# Substitutions in a minibinder against a Streptomyces DUF2267 protein

Target, a DUF2267 domain-containing protein from Streptomyces: MGEQMTPGKATQRVPRPSYGQLLEKIRYDGVYPTRRRAEEALLAVLPVLAPQLTDQGRALLADRLPDEVSALLTAEASSPSRLLTNRDFVEHVAARTGTDYAVANWDTEAVLSNLASLAGPALLPRLLAQLPAGYAALFGHAPHARAA

Starting minibinder, 74 residues: MTREERKRQRLLAELEEREREIARGGDLEAIEEDLVEIFEALARLENPDSQAEVKEQLRRVRDRLEAEAARRAA

The target site combined a loop (Val31, Tyr32, Pro33, Thr34) with a hydrophobic helical surface (Val103, Trp106), bordered by Arg27, Arg37 and Asp100. The binder faced it with helices 2 and 3.

All structures and binding effects described here were computed, and however plausible, they are not measurements. Each design was built from, and compared with, the best so far, called the working design. Substituted residues always belong to the binder, and the residues they touch to the target.

## Design 1

Leu42Tyr, Ala43Trp and Arg44Lys altered helix 2 where it met target Trp106, Val103 and Asp100, while Arg62Val replaced a helix 3 residue hydrogen-bonded to the target backbone. Predicted affinity decreased sharply. The binder could not be placed reliably; tryptophan may have been too large for the space alanine occupied against Val103 and Trp106.

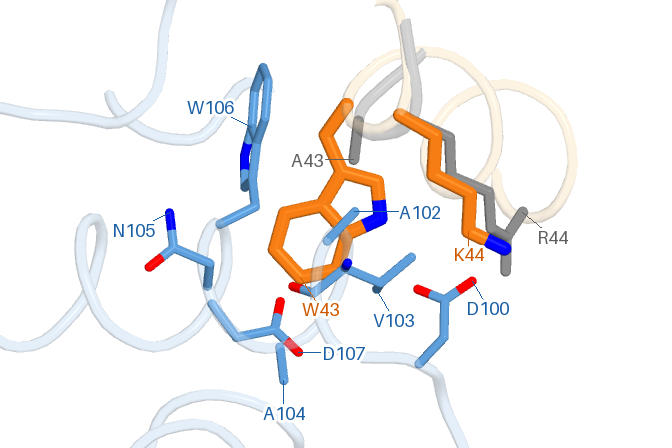
Ala43Trp and Arg44Lys overlaid on the earlier pose near target Asp100, Val103 and Trp106, with old side chains gray, new ones orange and target residues blue. Dashes in these pictures mark polar contacts in a single prediction; the description keeps to bonds found in a majority of the models.

## Design 2

Val36Ser, Glu40Tyr and Arg44Tyr all fell in helix 2. Val36 had touched target Pro33 and Arg37, while Glu40 and Arg44 had formed salt bridges with Arg37 and Asp100, respectively. By the model, this design was far less likely to bind. Ser36 kept only Pro33, Tyr40 grazed Arg37, and Tyr44 hydrogen-bonded to Asp100. Neutral rings were probably poor replacements for the charge pairs.

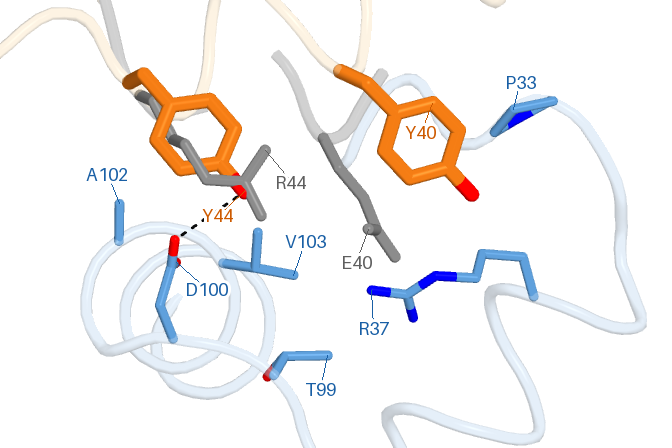
Arg44Tyr and Glu40Tyr beside target Arg37, Asp100 and Ala102.

## Design 3

Leu35Phe, Gln51Asn and Lys55Arg changed residues that had rested against target Pro33, Trp106 and Val31, respectively. Predicted affinity decreased. The binder shifted, bringing Phe35 onto Val31 and Arg55 into a salt bridge with target Glu109, while binder Glu32 and Val36 lost their contacts. The new charge pair apparently did not make up for that displacement.

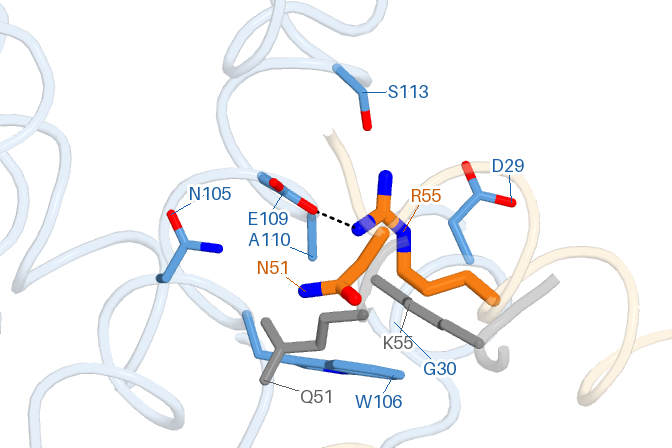
Lys55Arg and Gln51Asn near target Trp106 and Glu109, with the old binder overlaid on the new pose.

## Design 4

Glu32Asn, Val36Trp and Leu58Met replaced residues lying along the target loop, at Thr34, Pro33 and Val31, respectively. A large decrease in predicted affinity followed. In a shifted pose, Trp36 covered target Tyr32 and Pro33, and binder Phe39 lost both. The bulky indole may have displaced its neighbor.

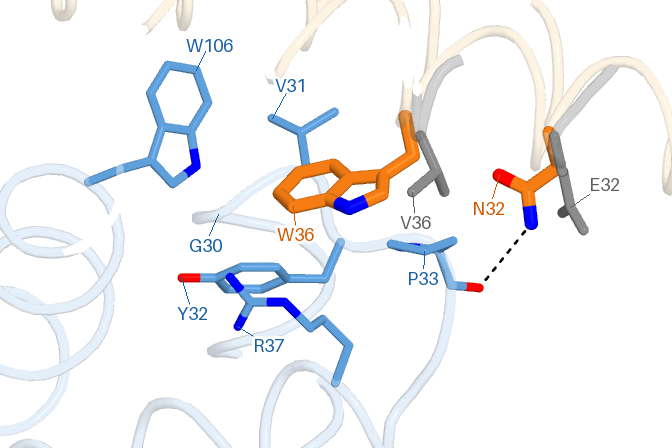
Val36Trp and Glu32Asn near target Tyr32 and Pro33, with the old binder overlaid on the new pose.

## Design 5

Val36Ile, Glu40Asn, Ala43Ile and Arg59Ile changed partners of target Pro33, Arg37, Val103 and Val31, in that order. The model made binding much less likely. All three isoleucines found contacts, with Ile43 reaching target Ala102, but Asn40 had no lasting partner. The added hydrophobic bulk seemingly could not offset the lost Glu40 interactions.

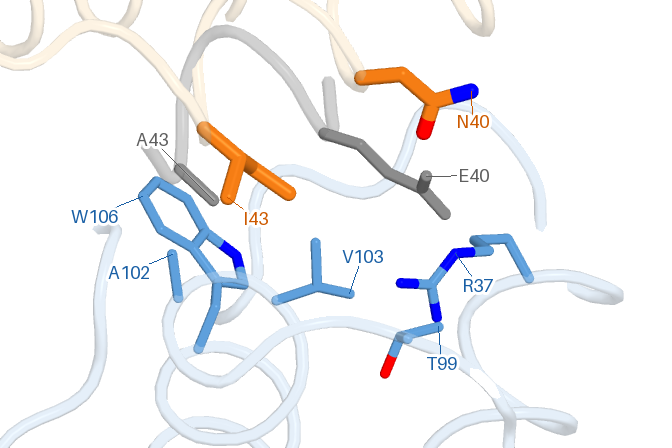
Ala43Ile and Glu40Asn with target Arg37, Ala102, Val103 and Trp106.

## Design 6

Ala43Ile, facing target Val103 and Trp106, came with Leu58Ala and Arg59Phe, where helix 3 had touched Val31. Predicted affinity decreased steeply, and no dependable pose emerged. Crowding at position 43 and a gap at 58 were both possible causes.

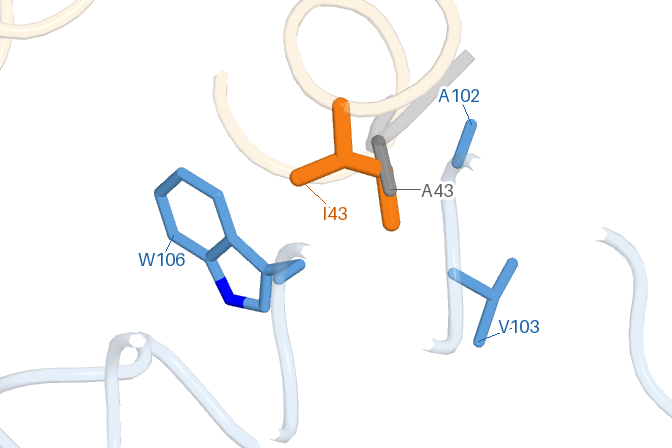
Ala43Ile beside target Ala102, Val103 and Trp106.

## Design 7

Glu32Met replaced the partner of target Thr34, Glu40Asp shortened the acid paired with Arg37, and Lys55Glu reversed a charge beside Val31 and His144. The result was far less likely to bind, by the model. Its placement was uncertain, so repulsion between Glu55 and nearby target Asp29 remained a conjecture.

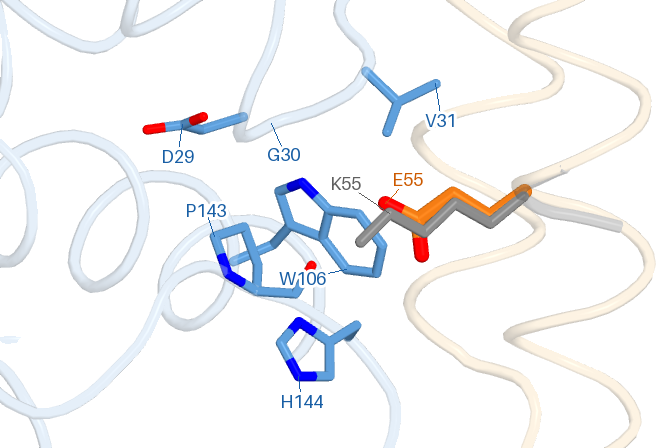
Lys55Glu overlaid on the earlier pose near target Asp29, Val31 and His144.

## Design 8

This design carried Glu32His, Arg44Tyr and Pro48Phe. Glu32 had touched target Thr34, Arg44 had paired with Asp100, and Pro48, in helix 3, had only brushed Ala145. Predicted affinity decreased greatly. No reliable complex was available to explain why, though, as in design 2, tyrosine removed the positive charge facing Asp100.

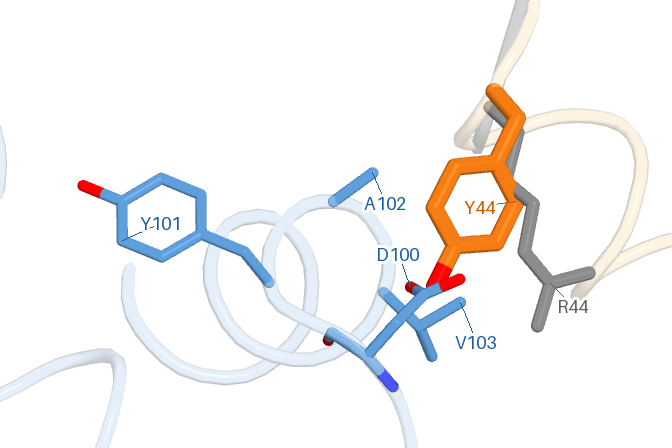
Arg44Tyr overlaid on the earlier pose near target Asp100 and Val103.

## Design 9

Glu32Lys, Leu35Tyr, Glu40Trp and Lys55Asn replaced residues contacting target Thr34, Pro33, Arg37 and Val31, respectively. Binding became much less likely in the model, which settled on no clear pose. Two large rings and three charge changes may have disturbed both shape and electrostatic fit.

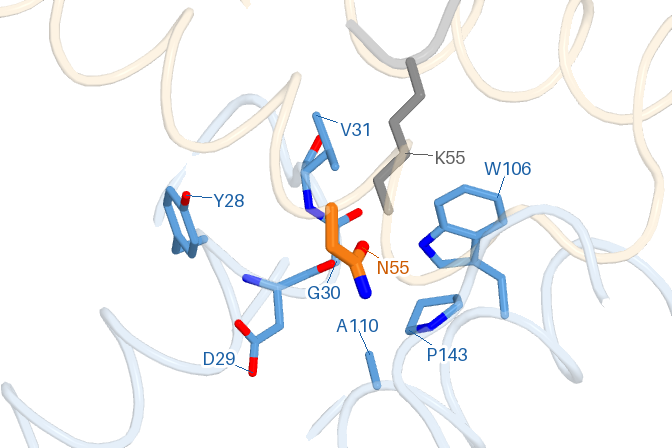
Lys55Asn overlaid on the earlier pose near target Asp29, Val31 and Trp106.

## Design 10

Gln51Leu, Leu58Phe and Arg62Glu ran along helix 3, where the original residues had met target Trp106, Val31 and the backbone of Arg27 and Tyr32. Predicted affinity decreased markedly. Glutamate might have complemented Arg27, but the pose was too uncertain to show such pairing or explain the loss.

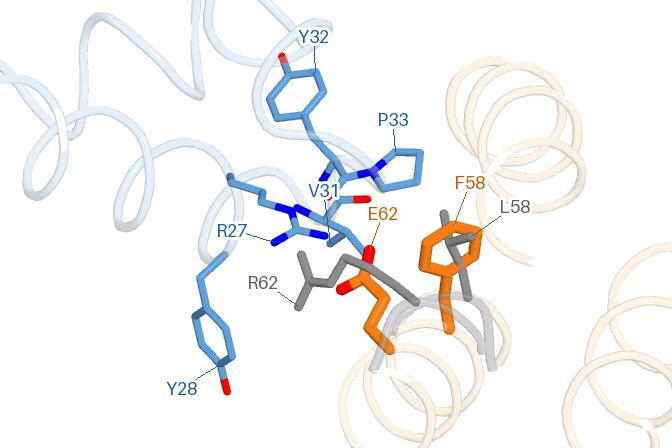
Arg62Glu and Leu58Phe with target Arg27, Val31 and Pro33.

## Design 11

Gln51Glu, Lys55His, Arg59Tyr and Glu66Tyr also lay in helix 3. Gln51 had touched target Trp106, Lys55 and Arg59 had met Val31, and Glu66 had paired with Arg27. The model found this design far less likely to bind and could not position it securely. Reduced positive charge near target Asp29 was one possible reason.

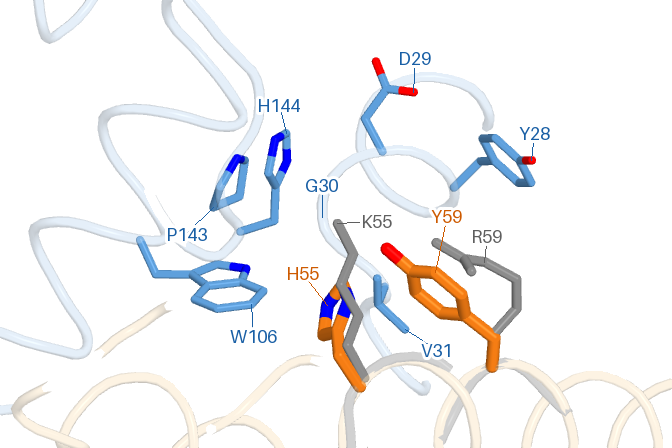
Lys55His and Arg59Tyr overlaid on the earlier pose near target Asp29, Val31 and His144.

## Design 12

Lys7Glu changed a helix 1 residue without a stable target contact. Gln51Arg replaced a residue touching target Trp106 and hydrogen-bonded to the Ala145 backbone, and Arg59Ala trimmed one touching Val31. Predicted affinity increased, and all three substitutions entered the working design.

Arg51 stayed against Trp106 without the hydrogen bond, Ala59 only skimmed Val31, and Glu7 remained unengaged. Arginine can interact favorably with an aromatic ring, but the contacts did not clearly explain the gain.

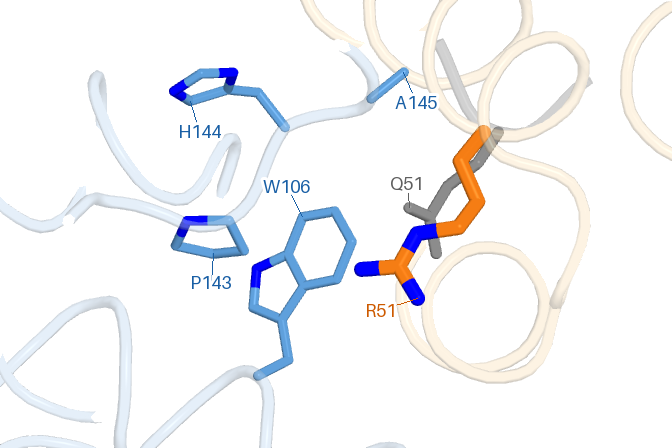
Gln51Arg with target Trp106, His144 and Ala145.

## Design 13

Leu35His, Phe39His, Glu40Pro and Arg62Ile came next. Leu35, Phe39 and Arg62 had surrounded target Pro33, while Glu40 had paired with Arg37. Against the new working design, predicted affinity decreased sharply. His39 hydrogen-bonded to target Gly30 and Trp106, but His35 and Pro40 hardly reached the target, and Ile62 kept only Val31. Proline may also have distorted helix 2.

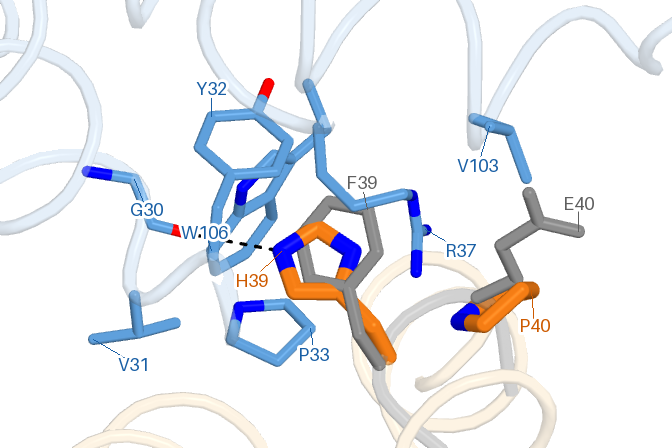
Phe39His and Glu40Pro with target Gly30, Arg37 and Trp106.

## Design 14

Lys55Arg, Leu58Met and Arg62Glu changed helix 3 residues around target Val31, and Asp63Arg changed one without a steady partner. This combination was much less likely to bind, by the model. Glu62 formed a salt bridge with target Arg27 and Met58 retained Val31, but the hydrogen bonds to the backbone of Arg27 and Pro143 disappeared. Their loss may have mattered, although the contacts offered no clear cause.

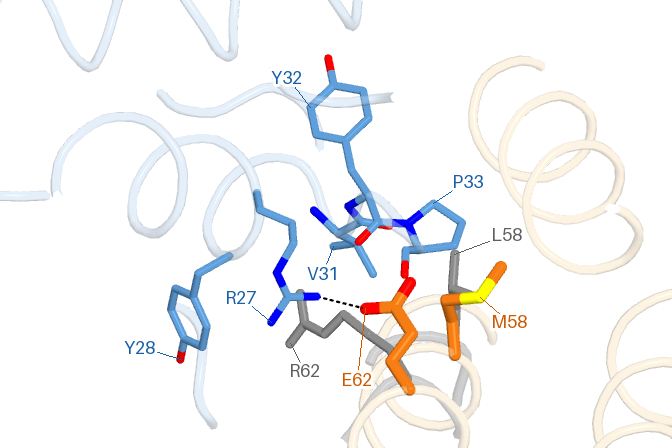
Arg62Glu and Leu58Met beside target Arg27, Val31 and Pro33.

## Design 15

Leu35Gly, Val36Gln and Phe39Gln replaced three helix 2 residues touching target Pro33; Phe39 had also met Tyr32 and Trp106. There was a large decrease in predicted affinity. Gln36 reached target Arg37 and Gln39 lay against Val31 and Tyr32, but Gly35 scarcely met Pro33, and binder Arg62 lost it. Glycine, which lacks a side chain and tends to destabilize helices, was a plausible cause.

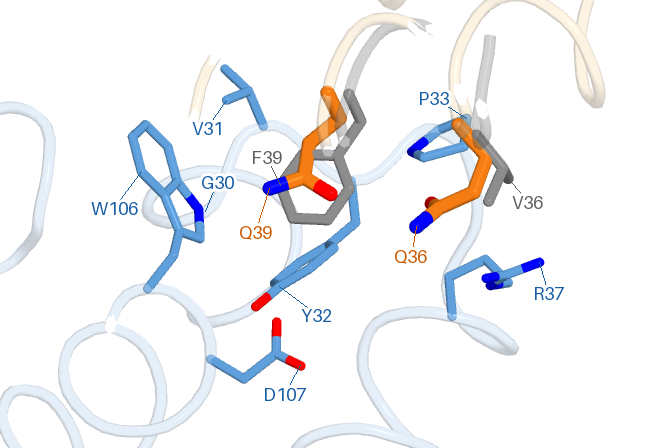
Phe39Gln and Val36Gln with target Val31, Tyr32, Pro33 and Arg37.

## Design 16

Glu32Met and Arg62Ile changed residues contacting the target loop, while Ala43Leu and Arg51Gly changed two against Trp106. Modelled binding became far less likely, with no trustworthy pose. Enlarging position 43 while removing the side chain at 51 may have spoiled the fit around Trp106.

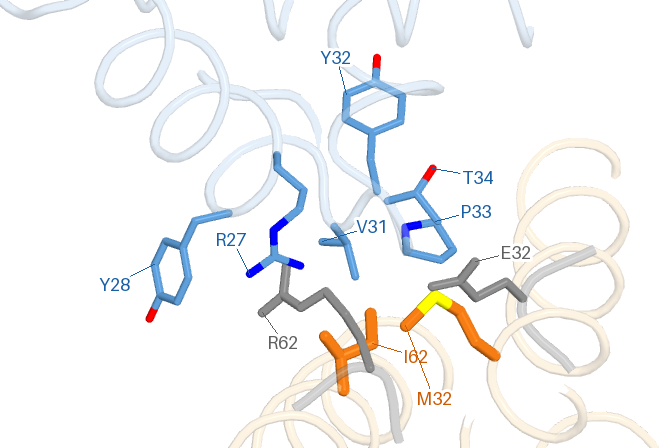
Arg62Ile and Glu32Met near target Arg27, Pro33 and Thr34.

## Design 17

Glu32Asp, Leu35Lys and Leu42Val altered the helix 2 partners of target Thr34, Pro33 and Trp106, respectively. Predicted affinity decreased greatly. Val42 still touched Trp106, but Asp32 only grazed Pro33, Lys35 found no stable partner, and binder Glu40 and Ala43 lost target Val103. Removing the hydrophobic contact at 35 may have loosened the helix's seating.

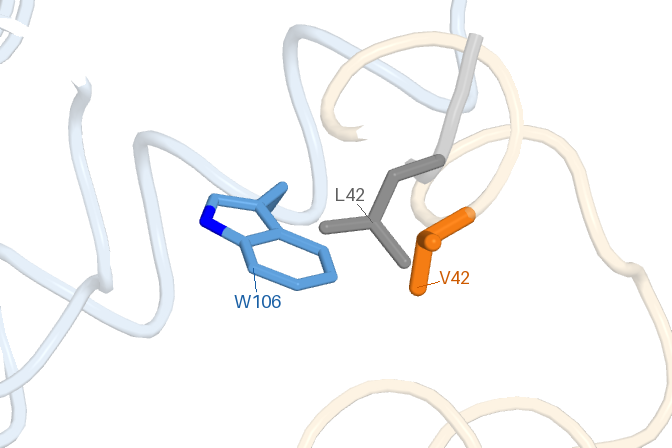
Leu42Val beside target Trp106.

## Design 18

Ala13Asp, at a helix 1 position without lasting target contact, accompanied Val36Gln, Phe39Gln and Arg62Leu. The latter three positions had touched target Pro33, and Arg62 had hydrogen-bonded to the Arg27 backbone while lying near its positive charge. The design was more likely to bind, by the model, and became the working design with all four substitutions.

Gln36 lay against target Pro33 and Arg37, Gln39 hydrogen-bonded to the Gly30 backbone, and Leu62 covered Val31 and Pro33. Binder Lys55 gained a hydrogen bond to the Asp29 backbone. Leucine plausibly kept the loop covered while removing charge repulsion. Design 15 had the same glutamines, so retaining Leu35, adding Leu62 or adding Asp13 made the difference, alone or together.

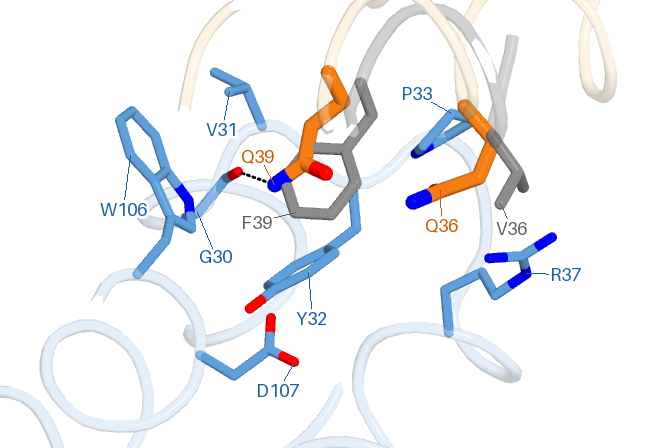
Phe39Gln and Val36Gln with target Gly30, Val31, Pro33 and Arg37.

## Design 19

Glu32Leu, Gln36Asp and Leu62Gln replaced residues touching target Thr34, Arg37 and Val31, respectively; the latter two had also shared Pro33. Predicted affinity decreased. Leu32 touched Pro33 and Thr34, Asp36 formed a salt bridge with Arg37, and Gln62 hydrogen-bonded to the Val31 backbone. These polar gains apparently did not repay the loss of hydrophobic packing at 62.

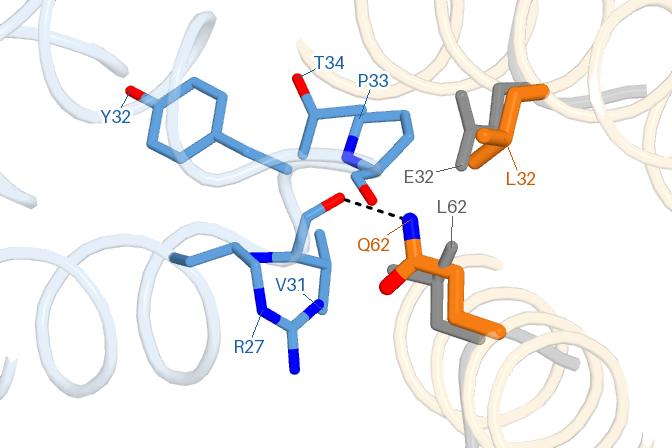
Leu62Gln and Glu32Leu with target Val31, Pro33 and Thr34.

## The final design

Design 18 was the best overall: MTREERERQRLLDELEEREREIARGGDLEAIEEDLQEIQEALARLENPDSRAEVKEQLARVLDRLEAEAARRAA

It carried Lys7Glu, Gln51Arg and Arg59Ala from design 12, together with Ala13Asp, Val36Gln, Phe39Gln and Arg62Leu. Its predicted affinity was far above that of the starting design, and its interface was modelled with confidence.

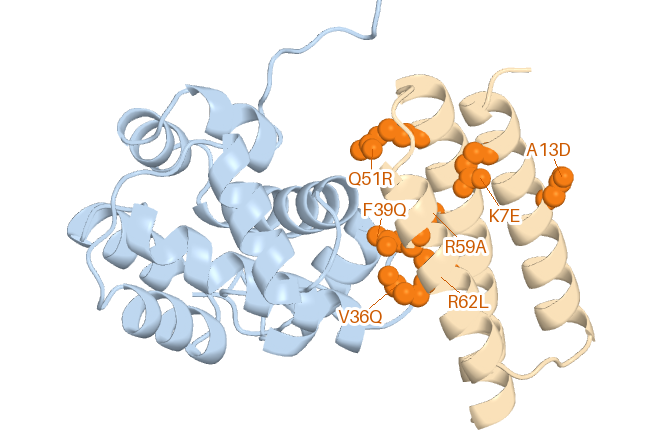
The final complex, with the target pale blue, the binder pale orange and side chains that differ from the start as orange spheres.

## What the predictions favored

The predictions favored hydrophobic cover for target Val31 and Pro33, supplied by binder Leu35, Leu58 and Leu62. Alongside these, they favored long polar side chains: Gln36 against target Pro33 and Arg37, and Gln39 and Lys55 hydrogen-bonding to the backbone of Gly30 and Asp29. Around target Trp106, the preferred binder residues were Leu42, a small Ala43 and Arg51, with Arg44 pairing with target Asp100 nearby. Every design that replaced binder Glu40 fared far worse, although in the final model it touched Val103 without its original salt bridge.

The predictions argued against bulk at binder position 43, glycine or proline within the contact helices, and giving up Leu35 or Lys55. New salt bridges did not rescue designs that lost packing elsewhere. Because substitutions always came in groups, these preferences were inferred from combinations, and none was isolated.